Engineer: The target is a DUF3168 domain-containing protein from a Caulobacteraceae bacterium: MSLPEAPEAFLFQRLTSQTAVSSLVGQRVFPLIAPTGTPLPLVVFQRTNVDRPRSLTGNVGNPVVTLQLTTYGTSYTSVKQIARAVRLAVDNWTGTTANVTIQRTTITGESDGVEMPQDDQMLPYYTVEQTYDFRINEAT

The starting binder is: HSLYENLREAIREFQGNKEFRKLLEKLTKEYLKLVKKYAKIREDGDDDDDIEKIIEEFIKFFKKMYDDMDKLIDKLMN

A model of the two together, with the target as the first chain:
């Protein structure tokens, strides 16, 4: 069964083209896991859910794809600054290209974290996890 | 229960697996090539046709990435 259109491509484009975000993380936006040795700050994203609504006549072609974004940084203040820039760029957004339309994005969750590496020579790093629903209009 | 809900857990579980590491490395290299191509298009003046084409390449990449990951995780869990 084929997967829905990939809003991840639009997310990548949005984060790297919006100066409020790209001035903070550059192009350090990765699916799933960042390459070893990538400097902080960075953003990782992954798909966590796909919901396909139905109508009386069947599937209407408007899936909701849920993406989780995790910002990693070296200080609490900086990671919150980046997460705010990401939210302002991504929340309540619409866009169209390649016959795919993002009808609306909605932030549905945000939580802060800190990771204490087991190697005592490594400094702790801070995280903000943000969850976004992307409502898509797929071509039929 | 979908692959998407457990993907980060699967990465942690299978990161010691040689075949899984090779797939992640391959996908990372393919992703970084697209990022580099995108950066060149941006430096050369953001032609709308070029942007649309590279976005189509990213869409195809992500669909392939999830399909490849789903197949390998399914194989490793069986």

Analyst: All structures and binding changes here are computed predictions, not measurements.

Engineer: Binder Y31 lies against target F12, V29, F30 and P31, and binder Y66 hydrogen-bonds to target E8 and R47's backbone. Does Y31->E/Y66->M bind less well than the start?

Analyst: Yes, far less well in the prediction, with no reliable placement. Putting charge on a nonpolar patch and removing Y66's hydroxyl probably both cost something.

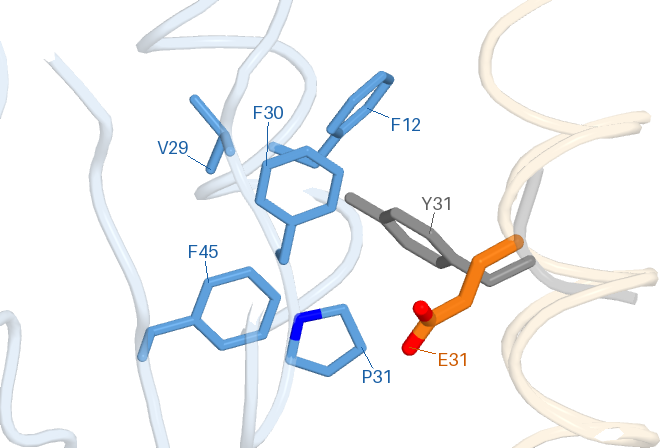
Y31->E overlaid on the earlier pose, old side chain gray, new orange, and target F12, V29, F30 and P31 blue. Here and below, any dashes link polar atoms that lie close in one sampled model; some don't hold up in repeat predictions, and the text doesn't count them.

Engineer: Binder F58 touches target A9 and F12, M65 meets target P31 and L32, and Y66 bonds to target E8. Does F58->W/M65->W/Y66->R bring stronger binding?

Analyst: No, predicted binding weakens greatly, and the pose is uncertain. The tryptophans may be too bulky, and flexible arginine may substitute poorly for a ring.

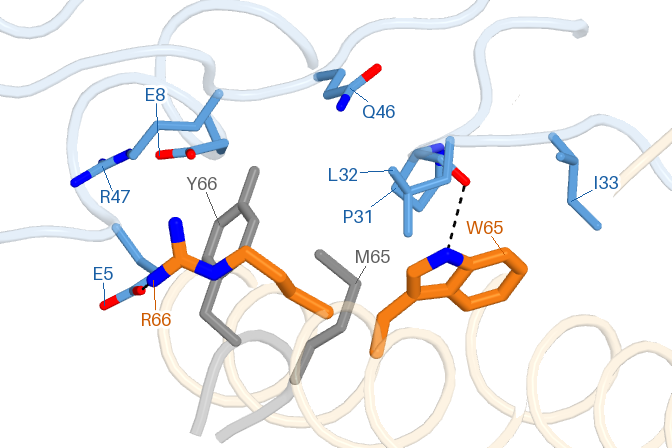
Y66->R/M65->W near target E8, P31, L32 and R47.

Engineer: Binder Y4 rests on target L3, R47, T48 and V50, while E5 grazes target T48 and N49, and M69 target L32. Would Y4->G/E5->P/M69->A disrupt binding?

Analyst: Yes, modelled binding suffers. P5 settles against target T48 and N49, but G4 keeps little contact and A69 none that lasts. Glycine and proline may also destabilize the first helix.

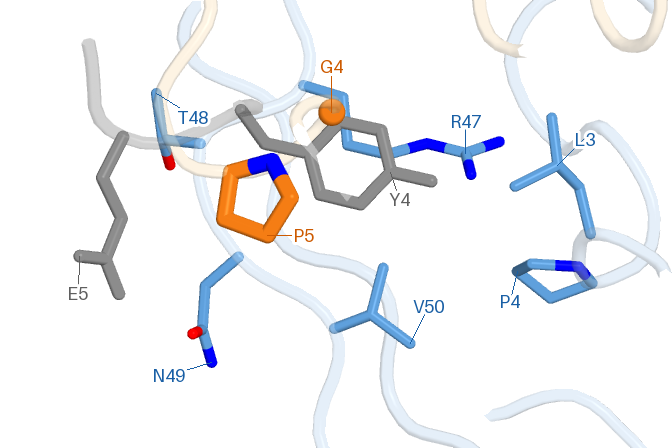
Y4->G/E5->P beside target R47, T48, N49 and V50.

Engineer: Binder L32 brushes target F30 and P35, E52 bonds to target A98's backbone, and F58 meets target A9 and F12. Is L32->F/E52->K/F58->H a downgrade?

Analyst: Yes, a large predicted downgrade, without a dependable pose. Polar histidine may suit its greasy neighbours poorly, though the charge reversal or added bulk could also matter.

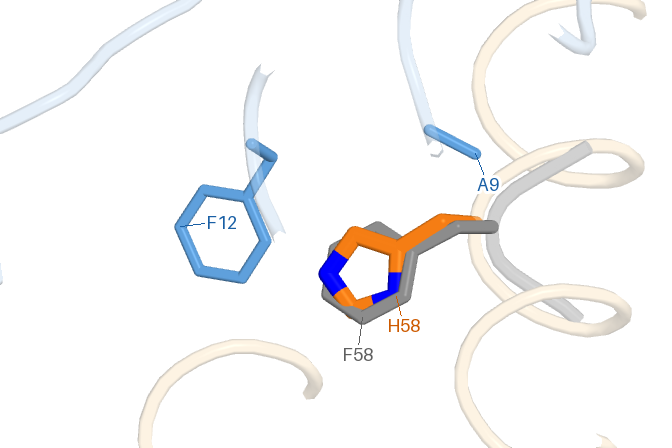
F58->H with target A9 and F12.

Engineer: M65->L/Y66->F changes the methionine on target P31 and L32 and the tyrosine bonded to target E8 and R47. Does it bind less well?

Analyst: Yes, far less well, as modelled. F66 touches target L3, E8 and R47 without hydrogen bonds, and L65 only skims target L32. The hydroxyl, methionine's reach, or both seem important.

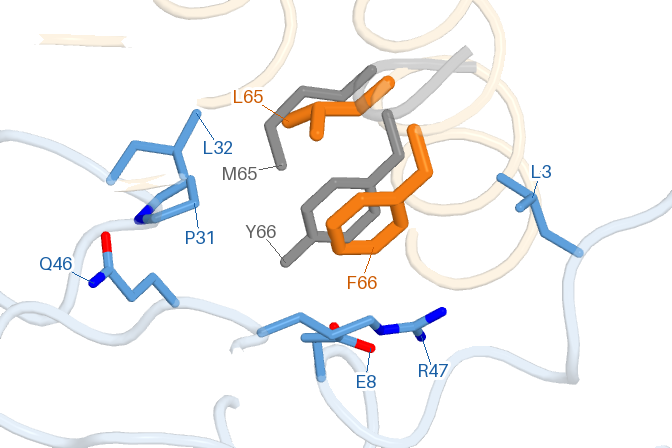
Y66->F/M65->L near target E8, P31, L32 and R47.

Engineer: Binder E9 and K60 have no lasting target contact. Does E9->R/K60->F strengthen binding?

Analyst: Yes, stronger binding is predicted, and this variant becomes the parent for subsequent swaps. Neither new side chain engages steadily, so direct contacts don't explain it. Binder L24 gains target I33 and I59 gains target A6, while Y4 loses target L3.

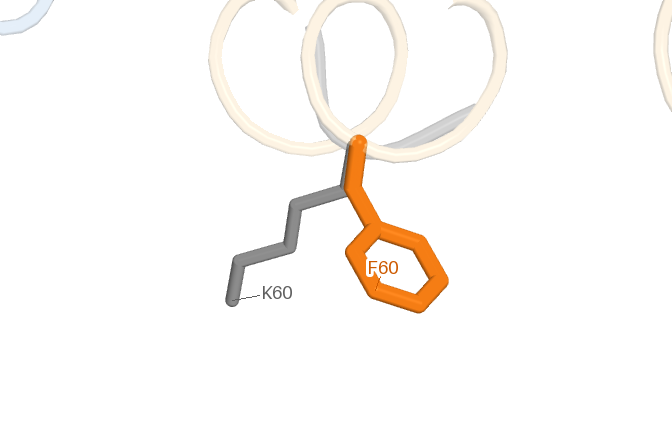
K60->F, with no target residue close enough to draw.

Engineer: Binder Y4 lies along target R47 to V50, and F62 sits among target A6, E8, A9, P31 and F45. Would Y4->E/F62->W disrupt binding?

Analyst: Yes, severely in the prediction, leaving no trustworthy pose. Tryptophan may overfill F62's niche, while glutamate gives up a broad aromatic surface.

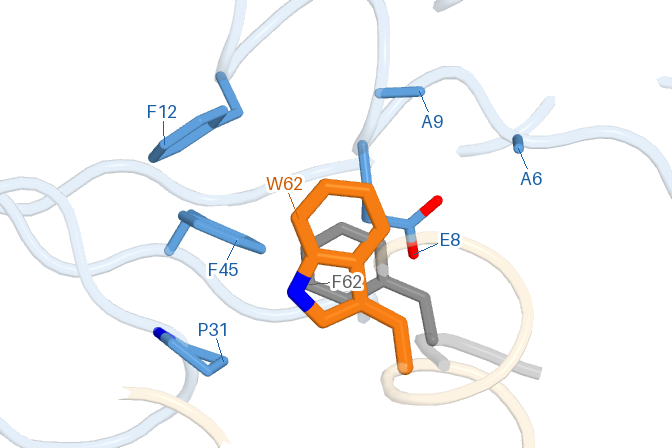
F62->W among target A6, E8, A9, P31 and F45.

Engineer: F62->I/K63->E/Y66->R replaces that same phenylalanine, the lysine salt-bridged to target E5, and the tyrosine bonded to target E8. Should we consider it a downgrade?

Analyst: Yes, a steep computed downgrade, with placement unresolved. Isoleucine may underfill the niche, glutamate may repel target E5, and arginine may miss tyrosine's bonding geometry.

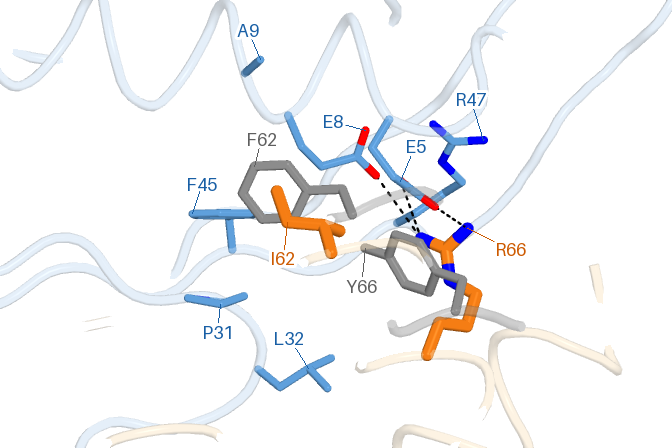
Y66->R/F62->I near target E8, P31, F45 and R47.

Engineer: Binder E5 has no stable partner, I55 touches target Q13, T97 and A98, and I59 meets target A6 and F10. Does E5->Q/I55->L/I59->A bind less well than the parent?

Analyst: No, it is predicted to bind better and becomes the parent. Q5 grazes target T48 and N49, L55 keeps target Q13, and A59 meets target P4 and N99. Binder E56 now reaches target L3, and F60 target S2 and L3. Smaller alanine may make room for the target's N-terminus, although no swap is isolated.

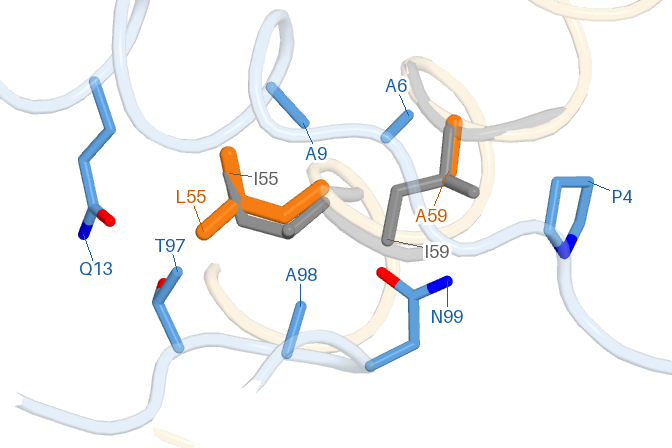
I59->A/I55->L near target P4, A6, Q13 and N99.

Engineer: Binder R8 bonds to target Q68 and E129, E52 touches target A98, and F62 nestles against target E8, A9, P31 and F45. Does R8->Q/E52->D/F62->D bring stronger binding?

Analyst: No, expected binding drops sharply, and no convincing pose emerges. Burying aspartate beside acidic target E8 is a plausible cause, as is losing the salt bridge.

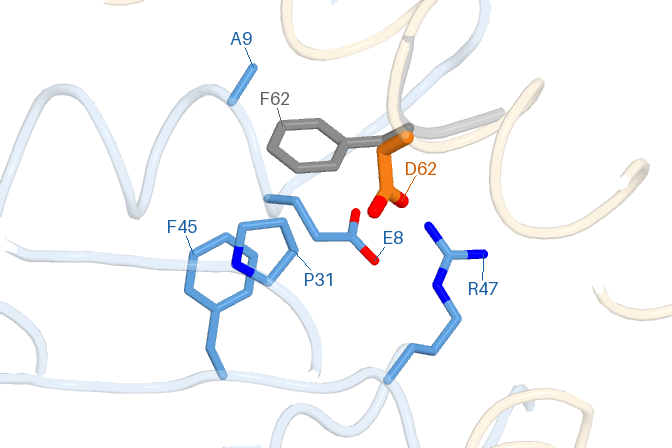
F62->D overlaid on the parent's pose, with target E8, A9, P31 and F45.

Engineer: Binder L32 skims target F30 and P35, and V35 contacts target F12 and Q27. Would L32->W/V35->W disrupt binding?

Analyst: Yes, modelled binding is badly disrupted. W32 rests on target F30 and W35 keeps valine's partners, but binder Y31, Y38 and F60 lose contacts. The large rings may wedge the surfaces apart.

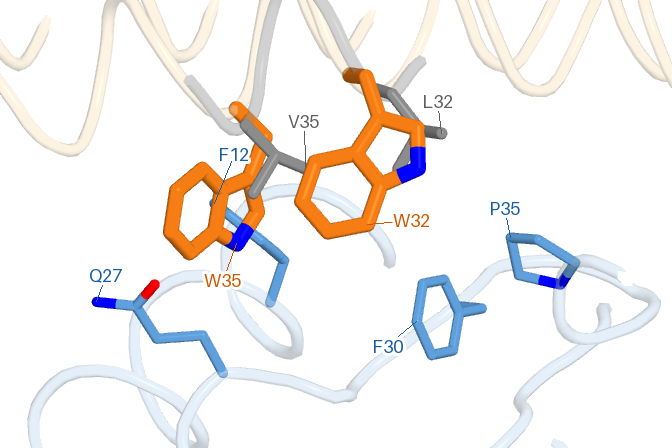
V35->W/L32->W beside target F12, Q27, F30 and P35.

Engineer: Binder I11 touches target L32, while Y38 leans on target F12 and hydrogen-bonds to target T16. Is I11->Y/Y38->F a step down?

Analyst: Yes, a predicted downgrade. Y11 shifts to target I33, and F38 touches target F12 and Q13 without the hydrogen bond. Leaving nonpolar target L32 may contribute, but the swaps' effects can't be separated.

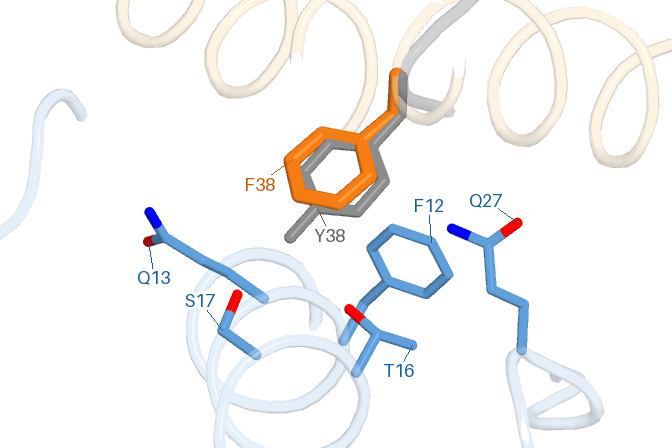
Y38->F near target F12, Q13 and T16.

Engineer: Binder F58 contacts target F12, and K63 target P4. Does F58->V/K63->I bind less well?

Analyst: Yes, less well by computation. Both partners remain and V58 adds target A9, but contacts elsewhere go, including binder F60's with target S2. Beta-branched residues suit helices poorly and may alter how this one sits.

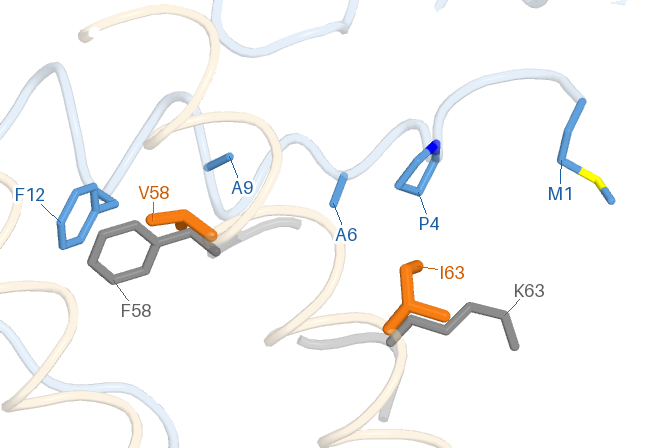
F58->V/K63->I with target P4, A9 and F12.

Engineer: Binder Y4 covers target R47, T48 and V50, E56 touches target L3, and F60 spans target M1 to P4. Does Y4->F/E56->F/F60->M strengthen binding?

Analyst: No, predicted binding weakens. F4 keeps tyrosine's partners and F56 adds target P4, but M60 holds only that proline. Reduced coverage of the target's N-terminus is a likely reason.

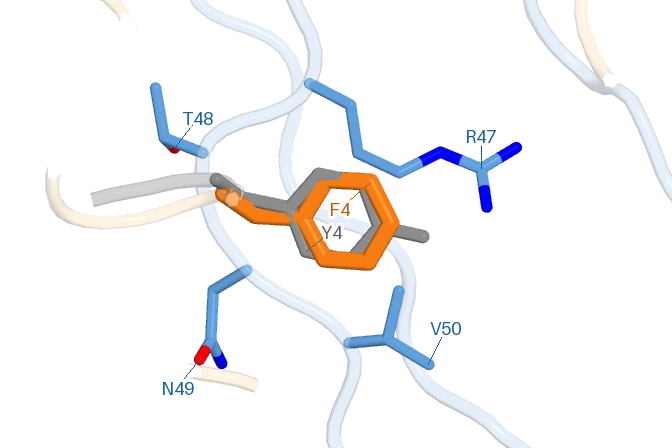
Y4->F beside target R47, T48 and V50.

Engineer: Binder R8 bonds to target Q68 and E129, while R42 bonds to target T16's backbone and touches target S17. Would R8->K/R42->K disrupt binding?

Analyst: No, modelled binding looks undisturbed, and the parent stays. K8 keeps the salt bridge to target E129, K42 disengages, and binder Y38 loses its bond to target T16. Those polar contacts around target T16 therefore seem dispensable.

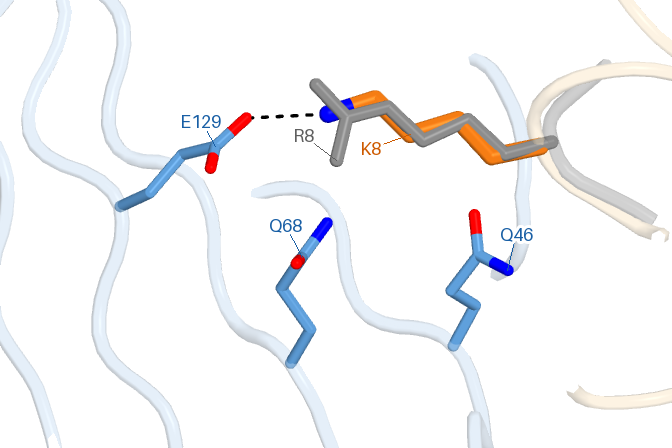
R8->K near target Q46, Q68 and E129.

Engineer: Binder Y38 and F58 both press on target F12, with Y38 also bonded to target T16. Does Y38->R/F58->Y count as a downgrade?

Analyst: Yes, a major one in the prediction. R38 bonds to target Q13 but abandons target F12, while Y58 contacts target A9 and F12. Losing a ring there, or burying a hydroxyl, may be costly.

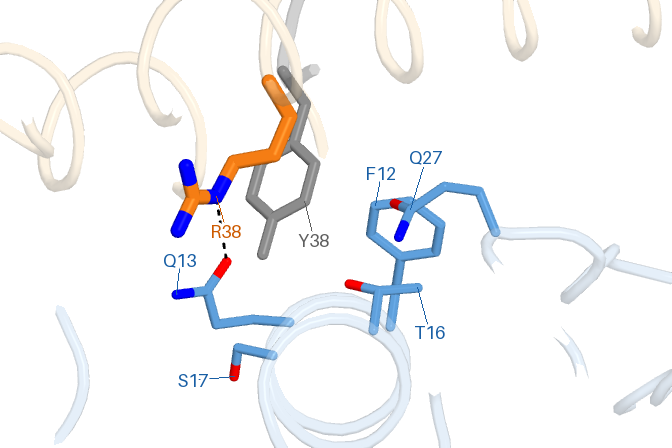
Y38->R beside target F12, Q13 and T16.

Engineer: Binder A59 meets target P4 and N99, K63 touches that proline too, and Y66 bonds to target E8 and R47. Does A59->L/K63->L/Y66->L bind less well?

Analyst: Yes, much weaker binding is expected. L59 moves to target A6, L63 keeps target P4, and L66 touches target R47 without hydrogen bonds. Binder F60 loses target S2 and L3, suggesting that crowding compounds the missing bonds.

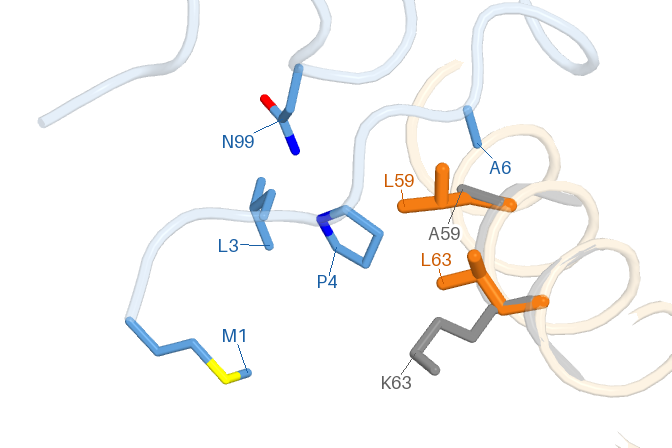
A59->L/K63->L near target L3, P4, A6 and N99.

Engineer: Binder R8 pairs with target Q68 and E129, and A39 just brushes target Q27. Does R8->K/A39->Q bring stronger binding?

Analyst: No, computed binding roughly matches the parent, which is kept. K8 preserves both interactions, so lysine apparently suffices. Q39 gains target Q27 as binder V35 loses it, perhaps an even trade.

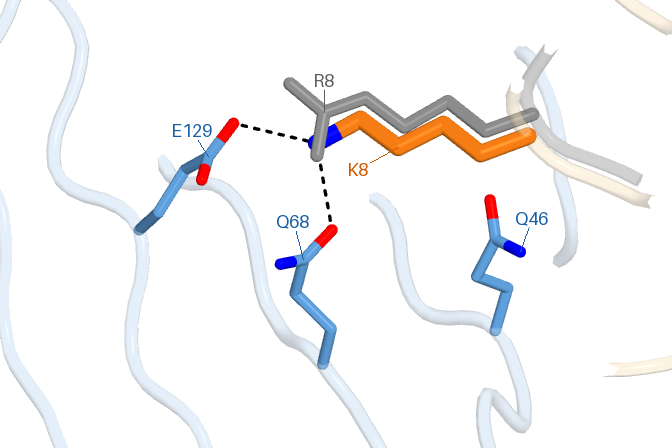
R8->K with target Q46, Q68 and E129.

Engineer: Which design comes out best?

Analyst: The one carrying E5->Q/E9->R/I55->L/I59->A/K60->F, predicted to bind far better than the start, with a confidently modelled interface: HSLYQNLRRAIREFQGNKEFRKLLEKLTKEYLKLVKKYAKIREDGDDDDDIEKILEEFAFFFKKMYDDMDKLIDKLMN

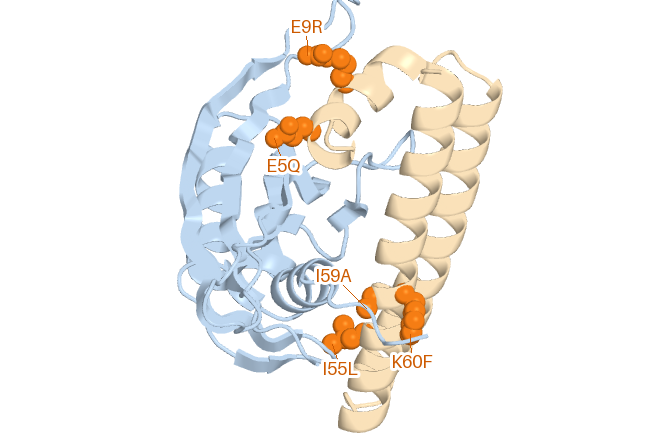
The whole final complex, target pale blue and binder pale orange, with side chains changed from the start as orange spheres.

Engineer: What does this target want from a binder?

Analyst: The predictions favor closely fitted aromatics: binder Y31, Y38 and F58 around target F12, F62 against target P31 and F45, and Y4 along target R47 to V50. They also favor tyrosine at binder 66, bonding to target E8 and R47's backbone, with nonpolar I11 and M65 on target L32. A small residue at binder 59 and phenylalanine at 60 appear to suit the target's N-terminus, and either arginine or lysine at 8 serves target E129.

Because the swaps come in groups, these individual roles are inferences. The predictions argue against charge in the aromatic core, tryptophans at snug positions, and glycine or proline in the first helix.